The site on this target, a DUF2203 domain-containing protein from Pseudomonadota, poses a problem of mixed chemistry. Nonpolar side chains from a helical stretch and a neighboring strand and loop lie among arginines, glutamates and exposed backbone. A binder has to cover the oily parts without stranding the polar groups around them.

Target sequence: MPFEFRINVCREPRAFSLAEARALFPLVQRITLAAYKELEPVRRRLEAALPASPEIREIERQYETVVRRWVGKMERLGLVVKGLWLVDFDTGDGYLCWKFPELRIGHYHGYQEDFAGRRPLRDIVEELDPDWAHA

Starting design, a minibinder of 64 residues: MSRKEREDRIWSSAVRRGRRAALNVKALRASNPGMSKEEAQRLIDEGWQSAFNIAFELLRKVRR

Structure prediction before any mutation:
């Protein structure tokens, strides 16, 4: 049977198989790229603003709005946001880990580890043969 | 302070922290003219990422 993926429109994380994560990944990548690009002019304006300029607070609010919107979209897709621009897909026994602009979901770490301790996905699949890699 | 007020403060503090980090990099470059524009931009990007990484950790604690 083909894999069927359902996107849950709630803020709670959900368990993913590797196949489910890969099916969702193009959308995650597209949304994240759009947010990153939306922030480019905001950063340029903030860098160019004179000290004590009255527009600084507006530029800061624009930055916050873009990031909060991106976080909201990731959470509605069932992902855990761990950083800017870092999301984790909960597998039930750890996290498939992706940081923009990586071209694929290529890393994994356990619940007690973080981004710095993440390992190549191939190694995890070879060593542990986890259930979520075969769904 | 309500949960919503705490979350809003975490968000606004992250943005201010990121901006302060960016200003510090600009000051560093002004006093170190050998620093390239590309190096300064990398440090600015890292500062913004770090500022929000702290915020995300705090938000997870507030939401528990």
């Amino acid at each position: 049977m083909p894999f069927e993926f359902r996107i849950n429109v709630c803020r709670e994380p959900r368990a993913f198989s590797l196949a489910e994560a890969r099916a969702l990944f193009p959308l995650v990548q597209r949304i994240t790229l759009a947010a990153y690009k939306e922030l480019e002019p905001v950063r340029r304006r903030l860098e160019a603003a004179l000290p004590a300029s009255p527009e600084i607070r507006e530029i800061e609010r624009q930055y916050e709005t873009v990031v909060r919107r991106w976080v909201g979209k990731m959470e509605r897709l069932g992902l855990v946001v761990k950083g800017l621009w870092l999301v984790d897909f909960d597998t039930g026994d750890g996290y498939l880990c992706w940081k923009f602009p990586e071209l694929r979901i290529g890393h994994y770490h356990g619940y007690q580890e973080d981004f710095a301790g993440r390992r190549p996905l191939r190694d995890i699949v070879e060593e542990l043969d986890p259930d979520w890699a075969h769904a | 302070m309500s949960r919503k007020e705490r979350e809003d403060r975490i968000w606004s503090s992250a943005v201010r922290r990121g901006r302060r980090a960016a200003l510090n990099v600009k000051a560093l470059r002004a006093s170190n003219p050998g620093m390239s524009k590309e190096e300064a931009q990398r440090l600015i990007d890292e500062g913004w990422q770090s500022a929000f990484n702290i915020a995300f950790e705090l938000l997870r604690k507030v939401r528990r």

Two binder helices meet the site. The first lays W11, V15 and R19 along the target's helical surface. The second sets W48, F52 and F56 on a path from the target's L46, past Y63 and V67, to V71 and V81. Salt bridges line the edges.

Every structure and verdict here reflects how a computer model sees the interface, and none is a laboratory measurement. Each candidate is built from and compared with the reference, meaning the best design so far. All changes are to the binder.

## Candidate 1: N53P

N53P, in the second helix, is strongly disfavored by the calculation. N53 only grazes the target's K82, G83 and L84, yet the variant has no reliable placement. Proline lacks a backbone NH and can bend a helix, which may be costly in this design.

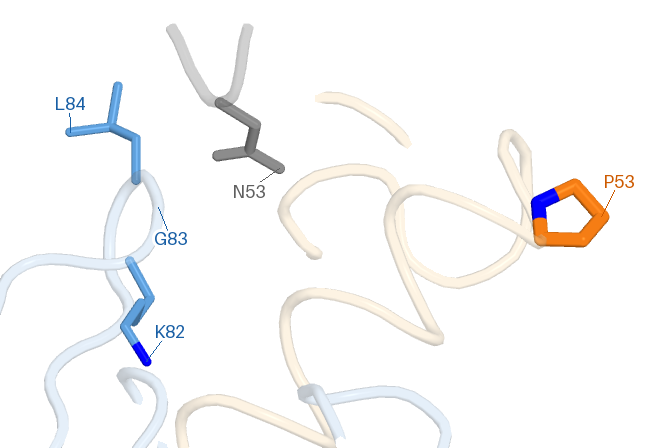
N53P overlaid on the reference pose near the target's K82, G83 and L84, with the old side chain gray, the new one orange and target residues blue. The close-ups each come from a single predicted structure, whose polar contacts are dashed; the description keeps to bonds found in a majority of the models.

## Candidate 2: F56M

F56M is predicted to be neutral. The phenylalanine rests against the target's V71, V81, G83 and L84, while methionine keeps only the valines. A flexible nonpolar chain apparently covers enough of this patch, but the reference keeps F56.

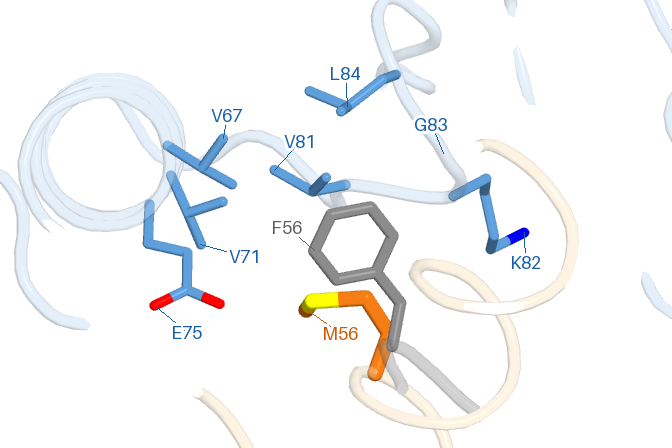
F56M with the target's V71, V81, G83 and L84.

## Candidate 3: W48I and R60W

Together, W48I and R60W are predicted to be harmful. In place of tryptophan, the smaller I48 still meets the target's Y63 but trades L46 for R43. W60 leans on the target's K82, giving up the arginine's hydrogen bond to the V81 backbone. The binder's I44 also picks up the target's E47. This pair alone cannot show which change matters.

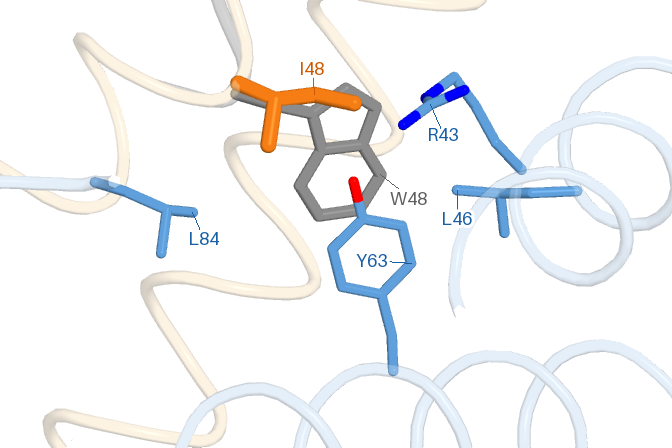
W48I with the target's R43, L46, Y63 and L84.

## Candidate 4: R63E

The calculation is indifferent to R63E. Reversing this charge late in the second helix removes a salt bridge to the target's E75, and the glutamate finds no lasting partner. The bridge seems dispensable, as ion pairs exposed to water often are. R63 stays.

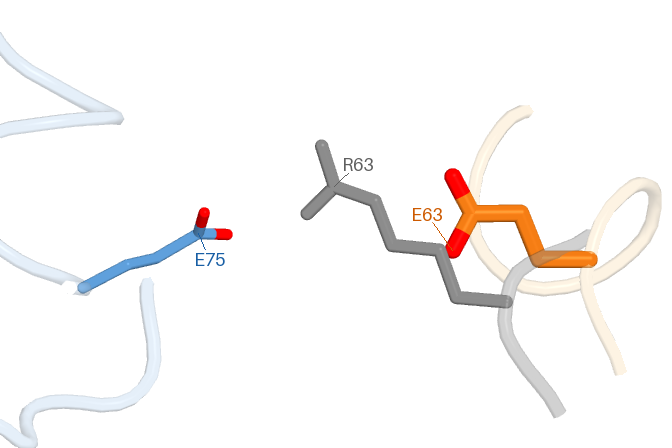
R63E beside the target's E75.

## Candidate 5: F56Y

F56Y is predicted to be highly deleterious. Tyrosine makes hydrogen bonds to the target's E75 and V81 backbone and still touches V81, but loses V71, G83 and L84. The binder's Q49 gains a bond to the target's L84 backbone, while the first helix loses packing against the target's V71 and I56. Since methionine is tolerated here, the likely trouble is that satisfying the hydroxyl draws the ring off its nonpolar seat.

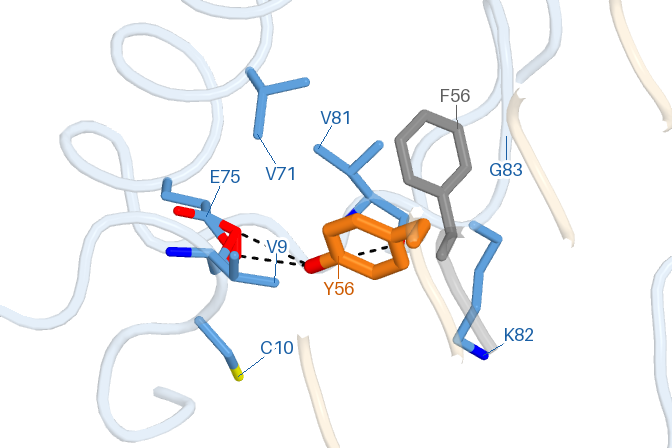
F56Y with the target's V71, E75, V81, K82 and G83.

## Candidate 6: Q49M

Q49M, in the second helix, is predicted to be harmless. It exchanges a hydrogen bond to the target's K99 for packing against L84. In the first helix, A22 replaces R19 against the target's L46, and K26 bonds to the target's backbone at L46 and A49. The trades appear to balance, and the reference is unchanged.

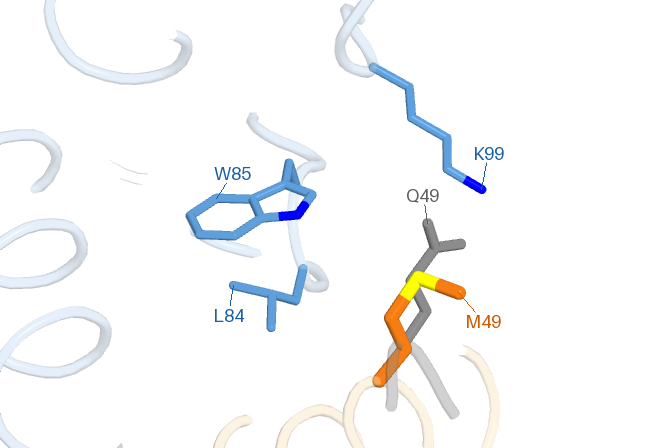
Q49M with the target's L84, W85 and K99.

## Candidate 7: D8N and N53P

Combining D8N with N53P is heavily disfavored by the calculation. Asparagine removes the charge that pairs the first helix with the target's R68, and no dependable pose emerges. N53P alone already has that effect on this reference, so the value of D8 remains unknown.

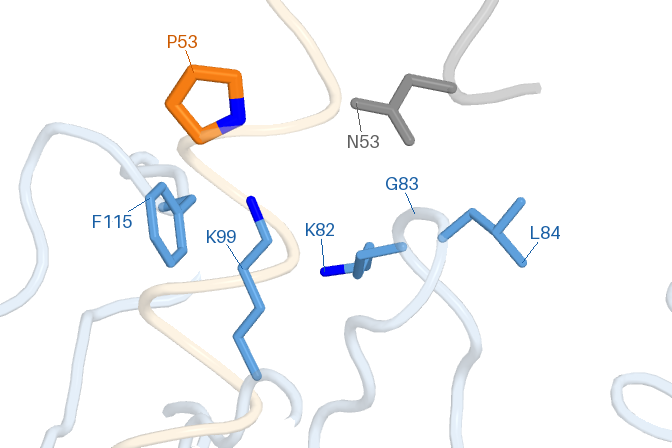
N53P overlaid on the reference pose, with the target's K82, G83, L84, K99 and F115.

## Candidate 8: R60W

On its own, R60W is predicted to be neutral. The hydrogen bond to the target's V81 backbone disappears, and tryptophan makes no steady contact in return. R60 stays for now, though its bond seems to add little. This points to W48I as the probable liability in candidate 3, perhaps because isoleucine cannot span the target's L46 and Y63.

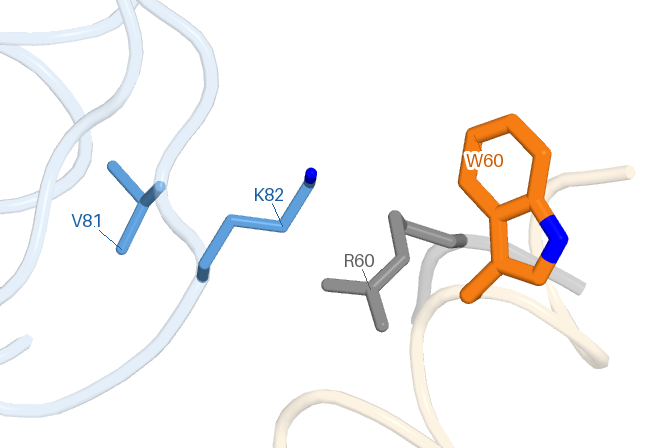
R60W near the target's V81 and K82.

## Candidate 9: V15N and F52L

V15N with F52L is predicted to be very harmful. In the reference, V15 fits against the target's E60, Y63 and E64, and F52 covers Y63, V67 and L84. With the first made polar and the second smaller, the binder has no convincing position. Both helices may lose their hold around the target's Y63, but the effects cannot be separated.

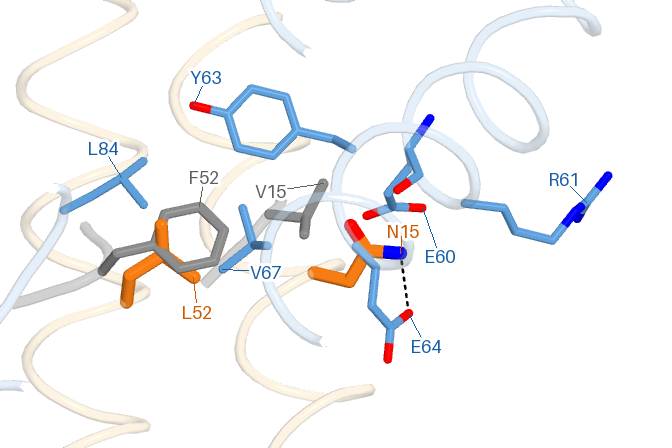
V15N and F52L with the target's E60, Y63, E64, V67 and L84.

## Candidate 10: F52S and R60H

The pairing of F52S and R60H is strongly disfavored by the calculation. The model cannot place this binder with confidence. Serine is too small and polar to cover the target's Y63, V67 and L84, making it the likelier cause given that R60 has already proved replaceable. Neither change is tested alone, however.

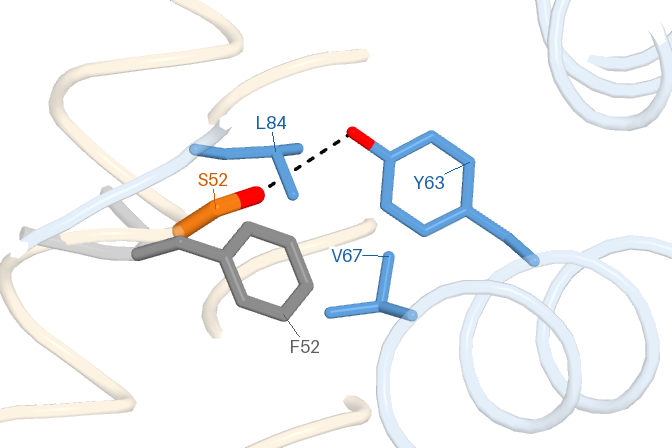
F52S facing the target's Y63, V67 and L84.

## Candidate 11: R60D

R60D is predicted to be beneficial, and it becomes the new reference. Aspartate gives up the bond to the target's V81 backbone and has no persistent contact of its own. The gains are in the first helix, where L23 meets the target's L46 and K26 bonds to its A49 backbone. Tryptophan also removes the arginine without helping, so the negative charge may matter, perhaps near the target's K82. The local contacts do not settle it.

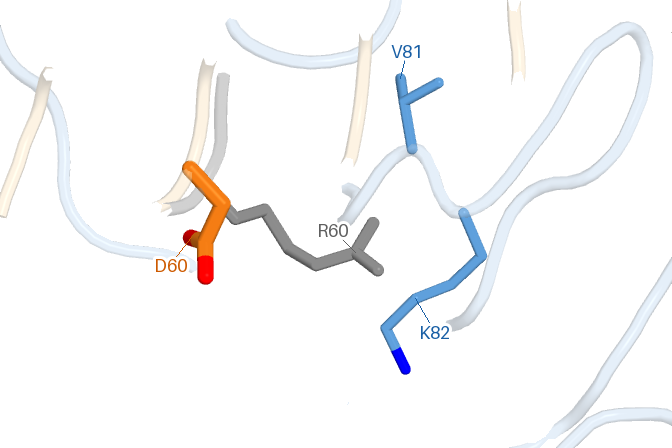
R60D near the target's V81 and K82.

## Candidate 12: Q49D and N53P

Added to the R60D design, Q49D and N53P are favored by the calculation, and both carry forward. D49 stays against the target's L84 and swaps a hydrogen bond to K99 for a salt bridge with R43. P53 only brushes the target's K82 and G83, losing a bond that N53 makes to the L84 backbone in the R60D design.

Other contacts rearrange. The binder's D45 pairs with the target's R44, L23 moves from the target's L46 to E47, and R19 leaves the target's I56 and E60 while bonding to the L46 backbone. An acid suits the neighboring arginines, but neither change can take the credit alone. The cost of proline evidently depends on the surrounding sequence.

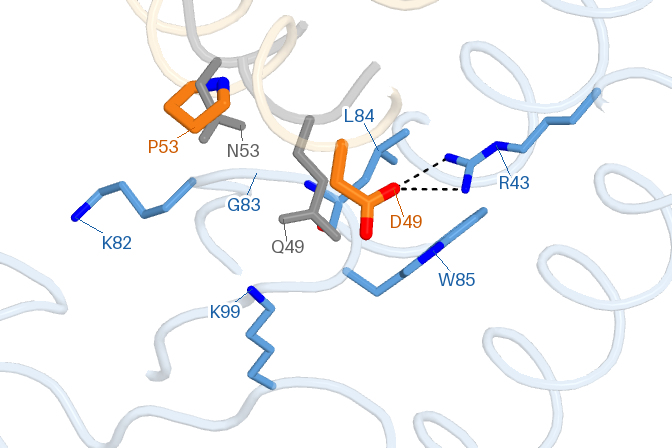
Q49D and N53P with the target's R43, K82, G83, L84 and K99.

## Candidate 13: K26E and F56Y

K26E plus F56Y is predicted to be severely deleterious, leaving no trustworthy pose. K26 lies at the fringe of the target's E47, where another acid could be repelled. F56 now covers the target's V71, V81, K82 and G83. The earlier result for tyrosine makes it a suspect, so little can be concluded about K26E.

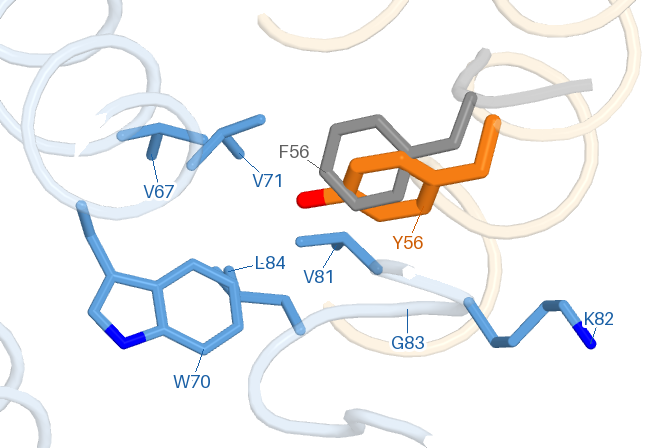
F56Y with the target's V67, V71, V81, K82 and G83.

## Candidate 14: V15T

V15T, in the first helix, is sharply disfavored by the calculation. Threonine has nearly the shape of valine, with a hydroxyl replacing a methyl, yet the binder no longer settles reliably. Valine lies against the target's Y63 between E60 and E64, whose side chains have nonpolar stems. A hydroxyl there would probably shed water without adequate compensation.

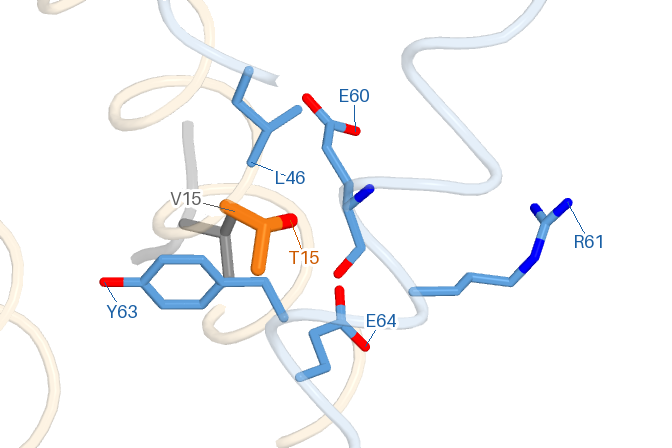
V15T overlaid on the reference pose, with the target's L46, E60, Y63 and E64.

## Candidate 15: D45E and P53M

Making both D45E and P53M is predicted to do considerable harm. The longer acid loses the salt bridge to the target's R44 and only skims R43, while M53 hardly reaches the target's K82. The binder's D49 loses its bridge to R43 too, and L23 and W48 stop packing against the target's E47. New contacts from the binder's R19 and K26 do not compensate. Either change could be disturbing this charged edge.

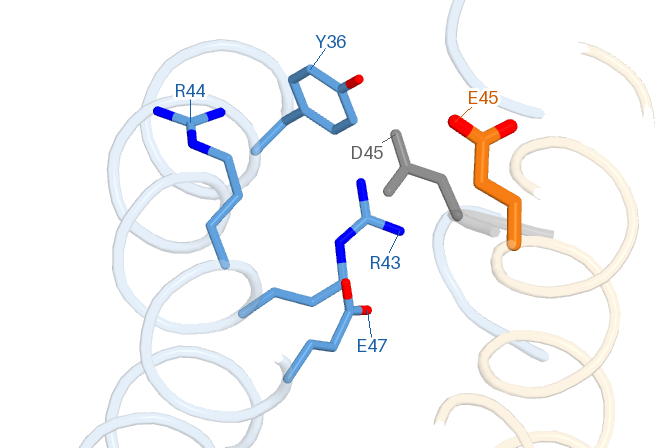
D45E with the target's Y36, R43, R44 and E47.

## Candidate 16: S12L and W48Y

S12L with W48Y is predicted to be highly deleterious. No credible pose remains. S12, in the first helix, has only a glancing contact with the target's E64, whereas W48 packs against the target's R43, L46, E47 and Y63 and hydrogen bonds to E47. Tyrosine may be unable to combine that breadth with the same bond geometry, though crowding by leucine is also possible.

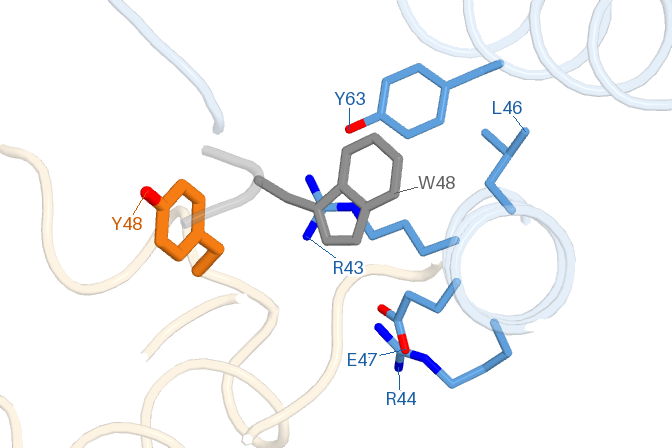
W48Y overlaid on the reference pose, with the target's R43, L46, E47 and Y63.

## Candidate 17: Q41M

Q41M, early in the second helix, is strongly disfavored by the calculation. The glutamine scarcely meets the target's R44 and E47, yet with methionine the binder's placement becomes uncertain. Such light contacts do not explain so large an effect.

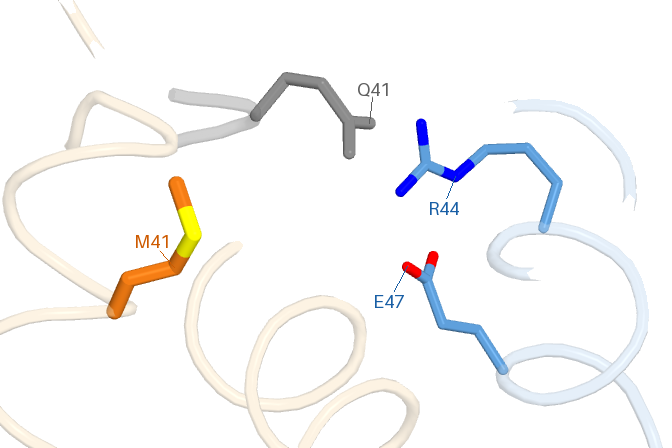
Q41M overlaid on the reference pose, near the target's R44 and E47.

## Candidate 18: R19M

R19M is predicted to be very harmful. The arginine touches the target's L46 and donates hydrogen bonds to the backbone at L46 and A49, which a methionine side chain cannot do. M19 instead packs against the target's L46, I59, E60 and Y63, and the pose shifts. The binder's S12, L23 and K26 find new contacts, but D45 loses the target's R44. Those backbone bonds probably hold the first helix in position better than added nonpolar contact does.

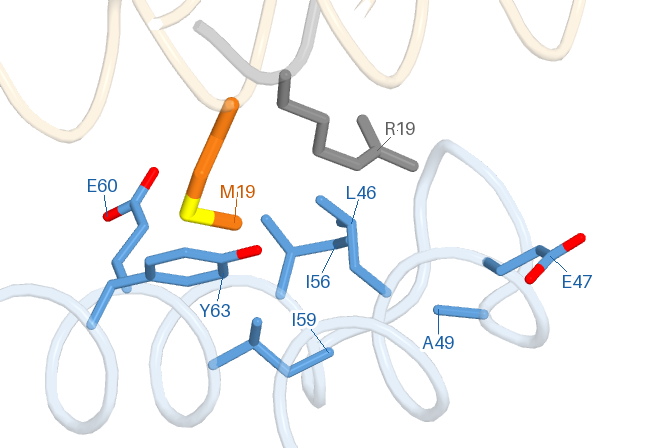
R19M with the target's L46, A49, I59, E60 and Y63.

## Candidate 19: Q41E and F56L

Q41E and F56L together are heavily disfavored by the calculation, which yields no well-defined complex. Glutamate adds a charge near the target's R44 and E47, and leucine may lack the reach to cover its V71 and V81. Binder position 41 is sensitive in its own right, so the blame cannot be assigned.

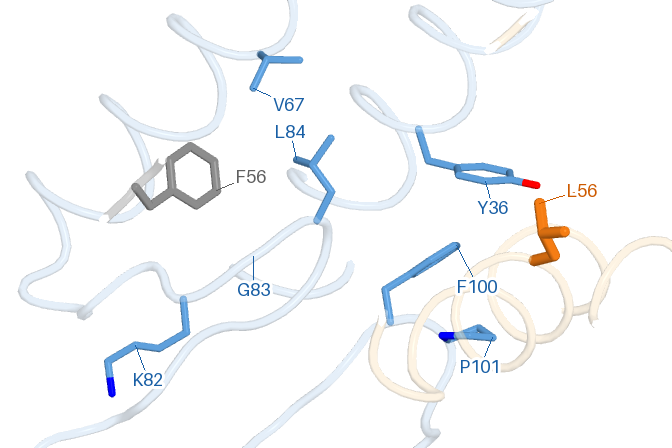
F56L overlaid on the reference pose, with the target's V67, K82, G83 and L84.

## What the target wants

The best design overall is candidate 12, which carries Q49D, N53P and R60D. It is strongly favored over the start by the calculation, and its interface is predicted with confidence.

Final sequence: MSRKEREDRIWSSAVRRGRRAALNVKALRASNPGMSKEEAQRLIDEGWDSAFPIAFELLDKVRR

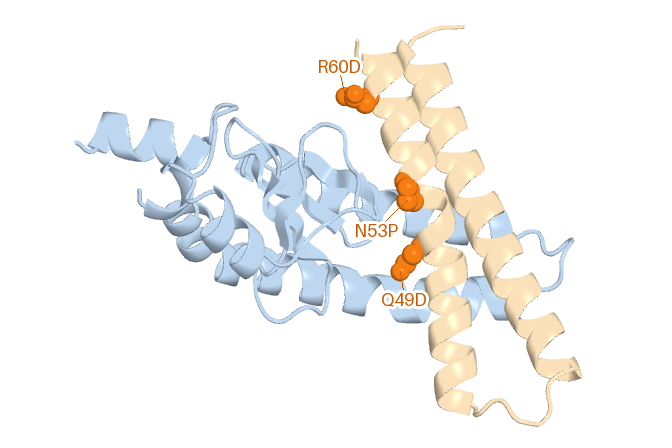
The whole final complex, with the target pale blue, the binder pale orange and side chains that differ from the start as orange spheres.

The predictions favor a nonpolar center. Binder position 15 suits valine against the target's Y63, and position 56 suits phenylalanine, or methionine in the starting design, against the target's V71 and V81. The binder's W48 and F52 appear worth keeping as broad aromatic covers around the target's Y63, although their replacements all come with a second change. W11 lies across the target's E64, V67 and R68 but is never varied.

At the rim, the predictions favor arginine at binder position 19 to engage the target's backbone at L46 and A49, and aspartates at 45 and 49 facing the target's R44 and R43. They also favor aspartate at 60, despite its lack of a steady contact. The binder's R63 bridge to the target's E75 looks optional.

The changes to avoid, by these predictions, are a hydroxyl at binder position 15 or 56, methionine at 19 or 41, and probably smaller side chains at 48 and 52. Proline at 53 is favored only in company with D49 and D60, so it should not be moved to another design on its own.